The starting design was an 87-residue helical minibinder directed at the PUA domain of glutamate 5-kinase from Bacteroides thetaiotaomicron. All structures and binding effects described here came from computation, not measurement.

Target sequence: KGEIHINECATDILSSEKAASILPVGITHIEGEFEKDDIVRIMDFLGNQVGVGKANCDSAQAREAMGKHGKKPVVHYDY

Starting design: SMYNEAMRLIAVADYQLNLSPEQLNLAKELARSPKAQKELIKILDEAISEANELFKTDIDDDEIGRRTDEIAEKLFKKMQALKKKVQ

The binder's first helix rested against target Ala10, Ile13, Lys18, Leu23 and Val25, and the loop after it reached target His69. Its third helix met target Lys18, Ser21, Leu23 and Pro73, while its fourth lay against the target loop bearing Lys71 and Lys72. Each step applied mutations to the running best, initially this design.

The first step was L9F+N52T. Binder Leu9 had rested on target Lys18, and binder Asn52, in the third helix, had hydrogen-bonded to that lysine's backbone. The pair was expected to weaken the complex and was dropped. No reliable pose emerged, but threonine may have been too short to make the bond.

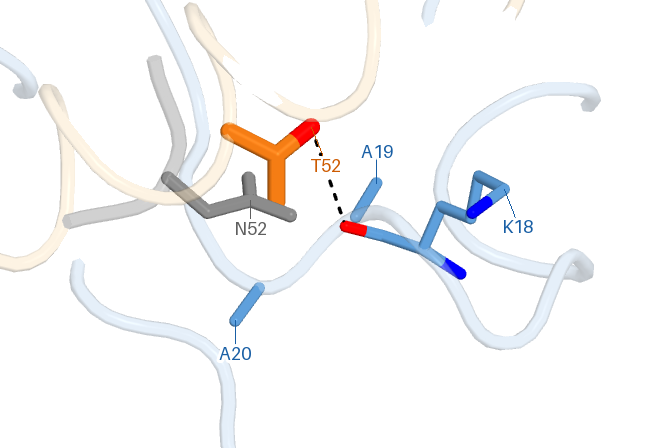
N52T beside target Lys18, Ala19 and Ala20, with the old side chain gray, the new one orange and the target's residues blue. Dashes in these pictures mark polar contacts in a single prediction; the discussion ignores those that don't recur across predictions.

In R8M+I64V, binder Arg8 had lacked a steady contact, while Ile64, in the fourth helix, had lain against target Lys71 and Lys72. Carrying both mutations, the modelled complex appeared more stable, and the variant became the running best. Met8 met target Ser16, and Val64 retained Lys72. The added contact, or removing a positive charge near a lysine-rich surface, may have helped.

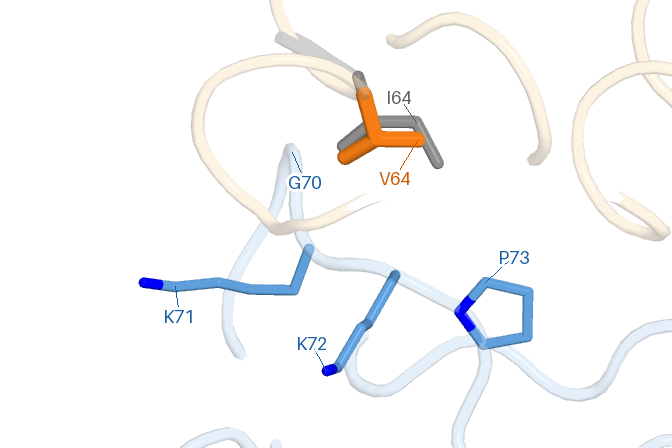
I64V beside target Gly70, Lys71, Lys72 and Pro73.

N52H+F55W replaced the binder's hydrogen-bonding Asn52 and its third-helix neighbor Phe55, which had nestled against target Ser21, Leu23 and Pro73. The variant was predicted to bind far worse and was discarded. Its placement was uncertain; the larger side chains may have crowded the site.

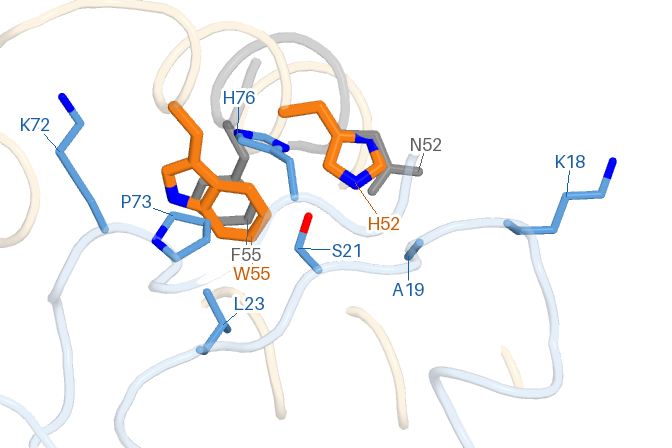
N52H+F55W near target Lys18, Ser21, Leu23 and Pro73.

N52P+F55Y altered the same contacts with target Lys18, Ser21, Leu23 and Pro73. Introduced into the running best, it produced a large predicted loss in binding and was set aside. No dependable pose was found. Proline cannot donate a hydrogen bond and tends to disrupt helices, which could explain the loss regardless of the tyrosine.

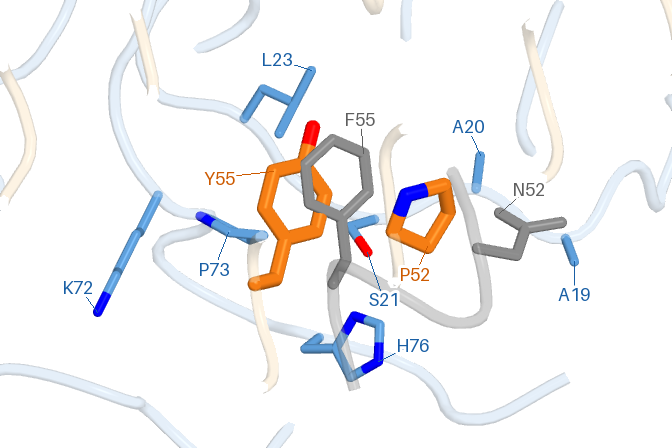
N52P+F55Y near target Ala19, Ser21, Leu23 and Pro73.

A11Y+I48F enlarged binder Ala11 and Ile48, which had only grazed target Ile13 and Lys18, respectively. In simulations, the variant bound far less favorably than the running best and was dropped. Tyr11 remained marginal, while Phe48 pressed on target Lys18 and Ala19. These contacts did not explain the loss.

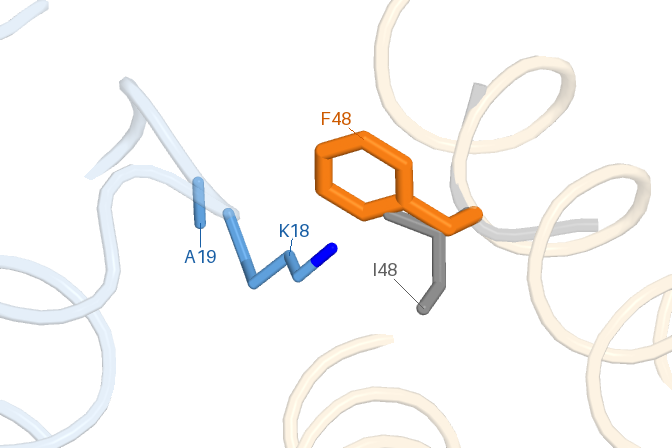
I48F beside target Lys18 and Ala19.

V12L+V64I changed binder Val12, seated against target Ile13 and Lys18, and reverted Val64, which touched target Lys72. This binder was a weaker predicted hit than the running best and was not kept. Leu12 and Asn52 gained contact with target Ala19, and Ile64 regained Lys71, but binder Tyr15 lost its hydrogen bond to the target Ser21 backbone. The longer leucine may have nudged the first helix out of position.

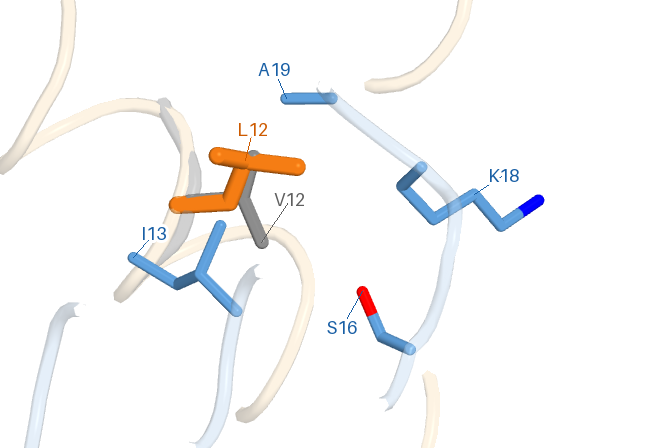
V12L beside target Ile13, Ser16, Lys18 and Ala19.

L9A+Q16F removed binder Leu9 from target Lys18 and replaced Gln16, which had brushed target Ala19 and Leu23. The combination was expected to weaken the complex and was discarded. Ala9 had no steady partner, Phe16 lay against Ala19 and Leu23, and binder Val64 reached target Gly70. Binder Phe55, however, lost target Ser21, suggesting that the new ring disturbed the neighboring fit.

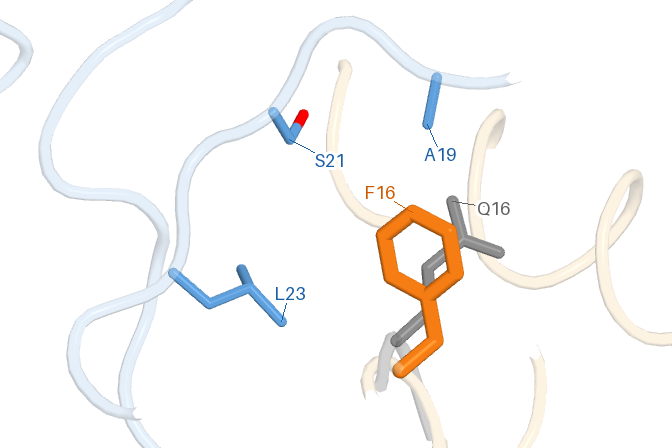
Q16F beside target Ala19, Ser21 and Leu23.

Y15L+D61H changed two well-connected binder residues. Tyr15, in the first helix, had contacted target Ala10, Ile13, Leu23 and Val25 and hydrogen-bonded to the Ser21 and Leu23 backbone. Asp61, in the fourth, had formed a salt bridge with target Lys71 and a hydrogen bond to the Lys72 backbone. With these mutations, the modelled complex appeared far less stable, and they were dropped. The pose was unresolved, plausibly because both a hydroxyl and a negative charge were gone.

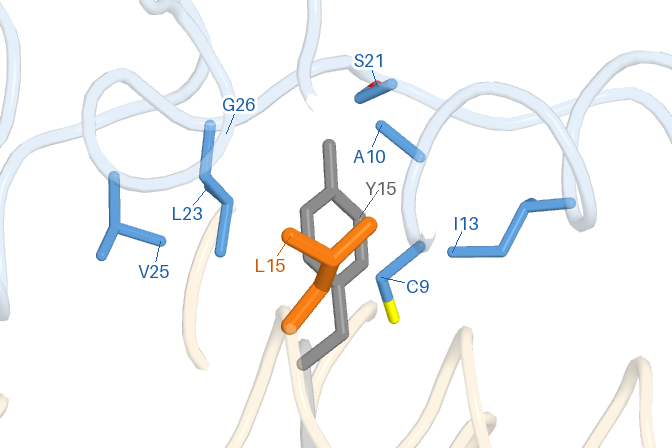
Y15L among target Ala10, Ile13, Ser21, Leu23 and Val25.

N18L+F55S replaced the binder's loop residue Asn18, by then hydrogen-bonded to target His69, and Phe55, which covered target Ser21, Leu23 and Pro73. The variant was predicted to bind far worse and was set aside. It had no trustworthy pose. Leucine cannot make that bond, and serine probably left the nonpolar patch uncovered.

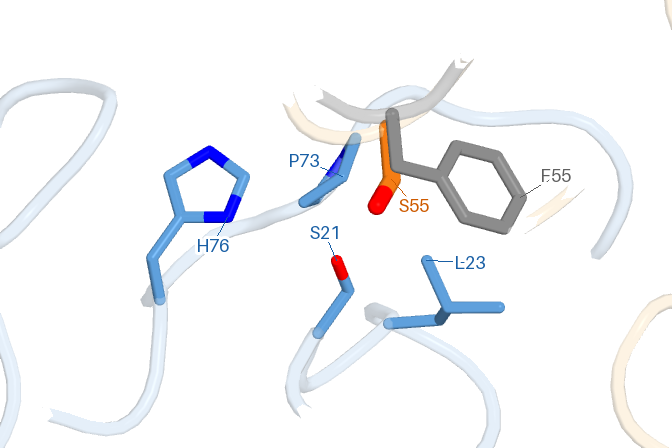
F55S near target Ser21, Leu23, Pro73 and His76, with the variant laid onto the earlier design's pose.

L9A+I59V shortened binder Leu9, which leaned on target Lys18, and loop residue Ile59, which skimmed target Lys72. The pair produced a predicted gain in binding and entered the running best. Both new residues touched those lysines only lightly, leaving the gain unexplained. It did suggest that Leu9 was dispensable and that Q16F had caused the earlier L9A+Q16F loss.

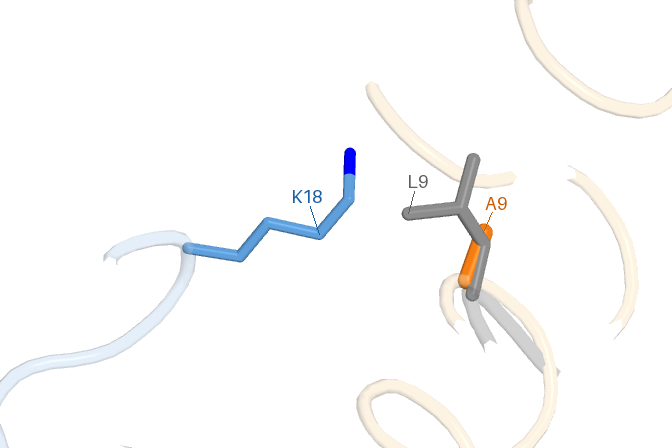
L9A beside target Lys18.

D45N+D61F removed the binder aspartates that formed salt bridges with target Lys18 and Lys71, respectively. In simulations, the variant bound far less favorably and was not kept. Asn45 hydrogen-bonded to Lys18, and Phe61 lay against Lys71 and Lys72 without the backbone hydrogen bond. Neutral contacts apparently could not replace the charge pairs.

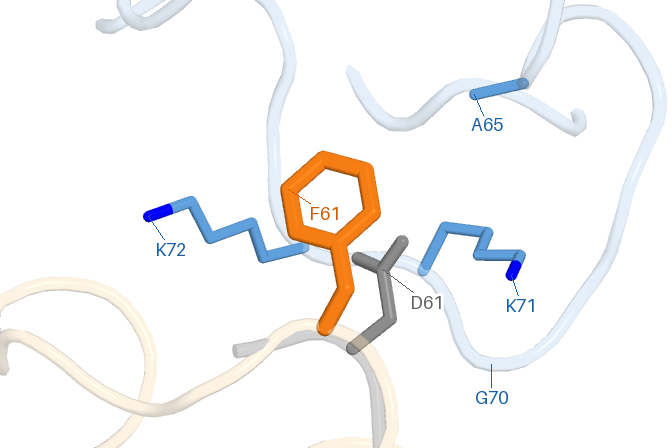
D61F near target Ala65, Gly70, Lys71 and Lys72.

Y15L+V64Y again exchanged binder Tyr15, with its nonpolar contacts and bonds to target Ser21 and Leu23, and enlarged Val64 beside target Lys72. This binder was a much weaker predicted hit and was dropped. It could not be placed reliably. Loss of the Tyr15 ring and hydroxyl was a likely cause, though bulk at position 64 may have contributed.

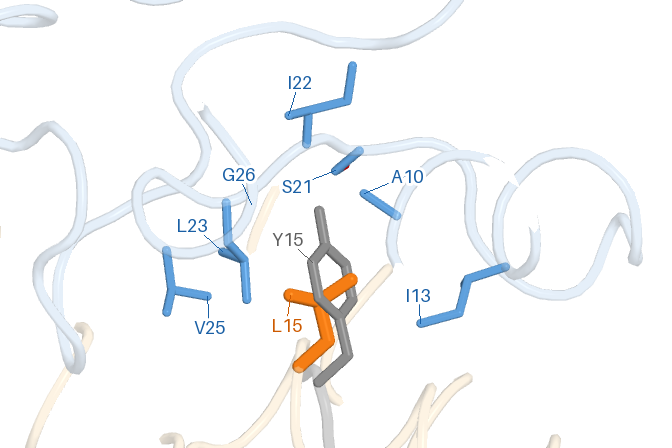
Y15L among target Ala10, Ile13, Ser21, Ile22, Leu23 and Val25.

Y15H+N52R replaced the binder residues that bonded to the target backbone at Ser21 and Leu23 (Tyr15) and at Lys18 (Asn52). These mutations were expected to weaken the complex greatly and were discarded. No clear pose resulted. Histidine probably lacked tyrosine's reach, and arginine may have been repelled by target Lys18.

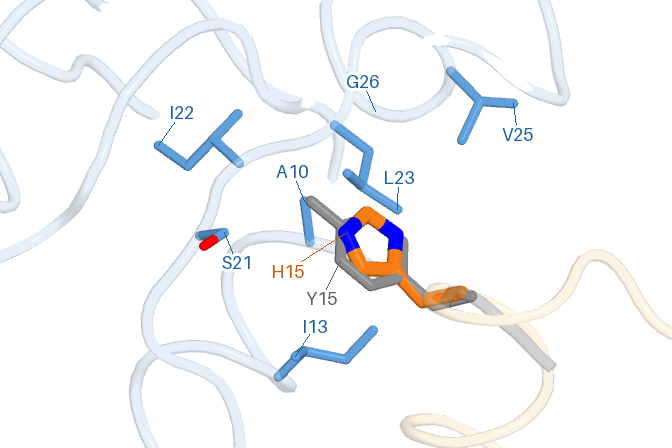
Y15H among target Ala10, Ile13, Ser21, Leu23 and Val25.

G65A+K74R altered the binder's fourth helix, where Gly65 had grazed target Gly70 and Lys74 had made no lasting contact. Carrying the pair, the modelled complex appeared more stable, and this became the running best. Contacts at both positions were unchanged. Alanine favors helices more than glycine does and may have steadied the segment holding binder Asp61 and Val64.

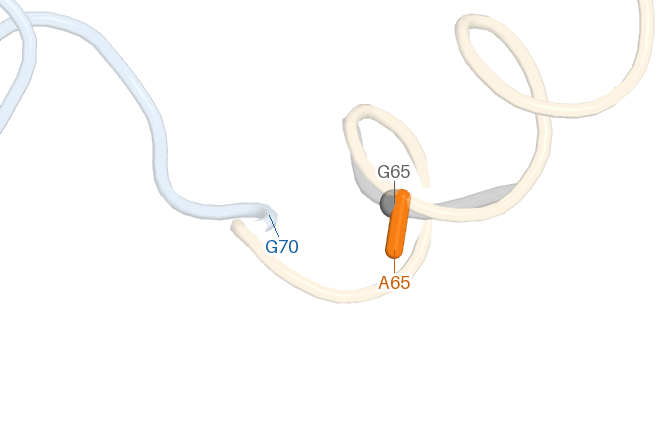
G65A beside target Gly70.

V12I+D45G changed binder Val12, against target Ile13 and Lys18, and Asp45, the third-helix charge partner of that lysine. The variant was predicted to bind far worse and was dropped. Its pose was uncertain. Glycine removed the charge and may have loosened the helix, while isoleucine may have crowded the interface.

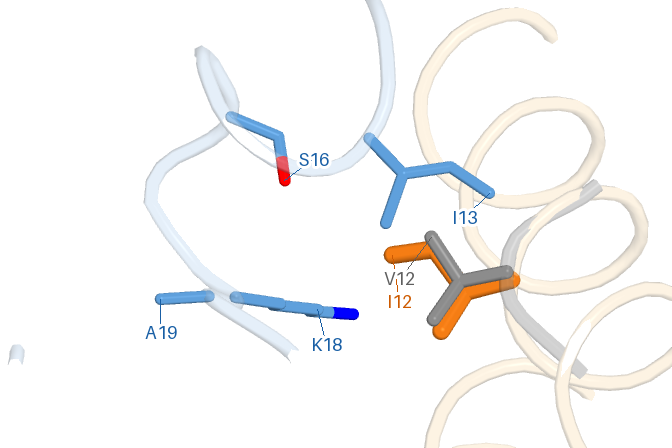
V12I beside target Ile13, Ser16, Lys18 and Ala19.

V12L+A65S revisited binder Val12, still against target Ile13 and Lys18, together with Ala65, at the edge of target Gly70. The pair produced a predicted loss in binding and was not retained. Both new residues kept the same partners, but binder Ile48 lost the packing it had acquired against target Lys18. Extra bulk at position 12 again seemed unhelpful, although serine may also have weakened the fourth helix.

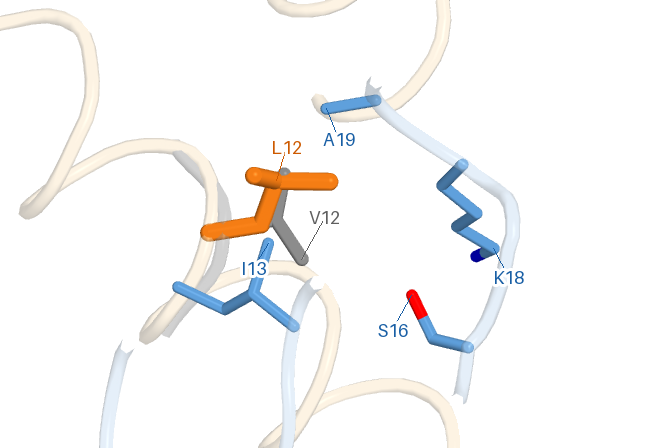
V12L near target Ile13, Ser16, Lys18 and Ala19.

F55A+V64A trimmed binder Phe55, over target Ser21, Leu23 and Pro73, and Val64, by then touching both target Lys71 and Lys72. In simulations, the variant bound far less favorably and was discarded. No convincing pose was obtained; the alanines were probably too small to cover these surfaces.

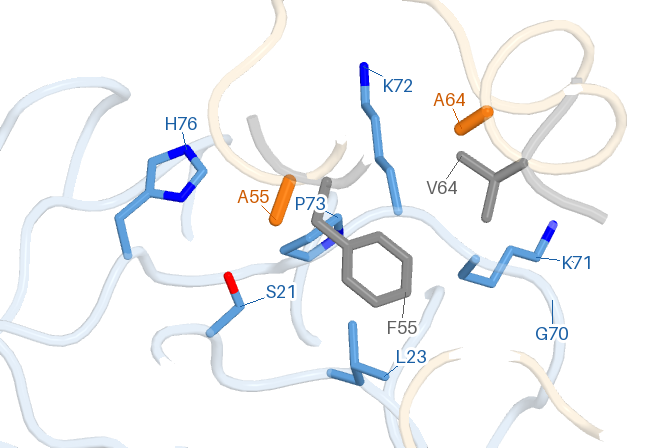
F55A+V64A near target Ser21, Leu23, Lys71, Lys72 and Pro73.

N52T+D61E replaced binder Asn52, bonded to the target Lys18 backbone, and Asp61, paired with target Lys71 and bonded to the Lys72 backbone. This binder was a much weaker predicted hit and was dropped. Thr52 made no steady contact, and Glu61 kept the backbone bond but lost the salt bridge. Binder Met8 gained target Lys18 and the Val59 backbone bonded to target Lys72, while Ile48 and Phe55 lost target Lys18 and Ser21, respectively. Side-chain length therefore appeared to matter even when charge was preserved.

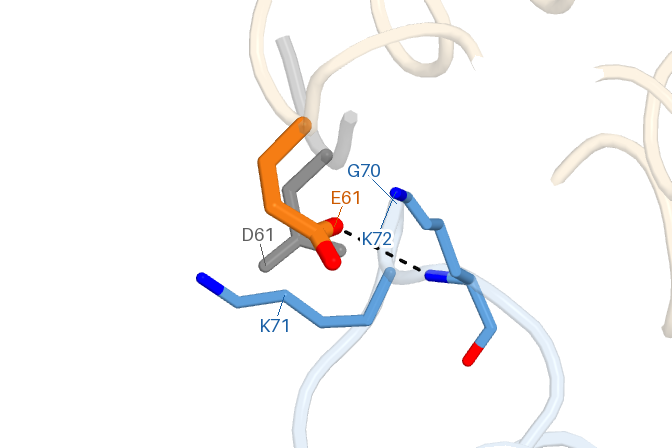
D61E beside target Gly70, Lys71 and Lys72.

The best design overall carried R8M+L9A+I59V+I64V+G65A+K74R. It was predicted to bind far better than the start, with a confidently modelled interface.

Final design: SMYNEAMMAIAVADYQLNLSPEQLNLAKELARSPKAQKELIKILDEAISEANELFKTDVDDDEVARRTDEIAERLFKKMQALKKKVQ

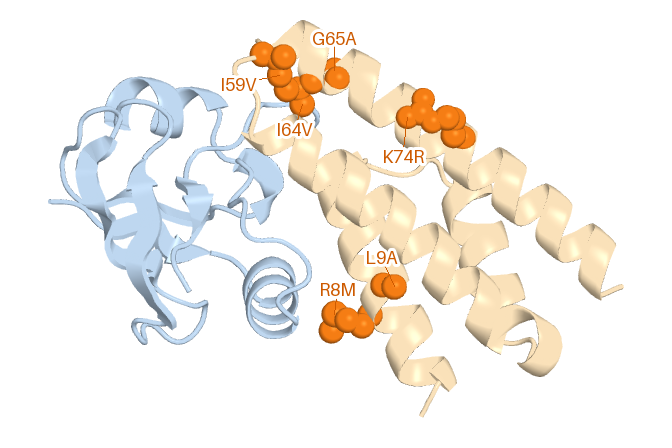
The whole final complex, with the target pale blue, the binder pale orange and side chains that differ from the start as orange spheres.

Because mutations came in pairs, individual preferences remained inferences. The predictions favored a binder with tyrosine at position 15, covering target Ala10, Ile13, Leu23 and Val25 while bonding to the Ser21 and Leu23 backbone, and phenylalanine at 55, over target Leu23 and Pro73. They favored aspartates at 45 and 61 to pair with target Lys18 and Lys71, and asparagines at 18 and 52 to bond with target His69 and the Lys18 backbone. Modest aliphatic side chains suited the surrounding binder positions: Val12, Ile48 and Val64 against the target's Ile13 and lysines, and Met8 against its Ser16.

The predicted gains came from mostly small changes around this core, including alanines at binder positions 9 and 65. The predictions argued against adding bulk at 12, 16 or 48, neutralizing the aspartates, lengthening Asp61, or replacing Tyr15, Asn52 or Phe55, even with similar residues.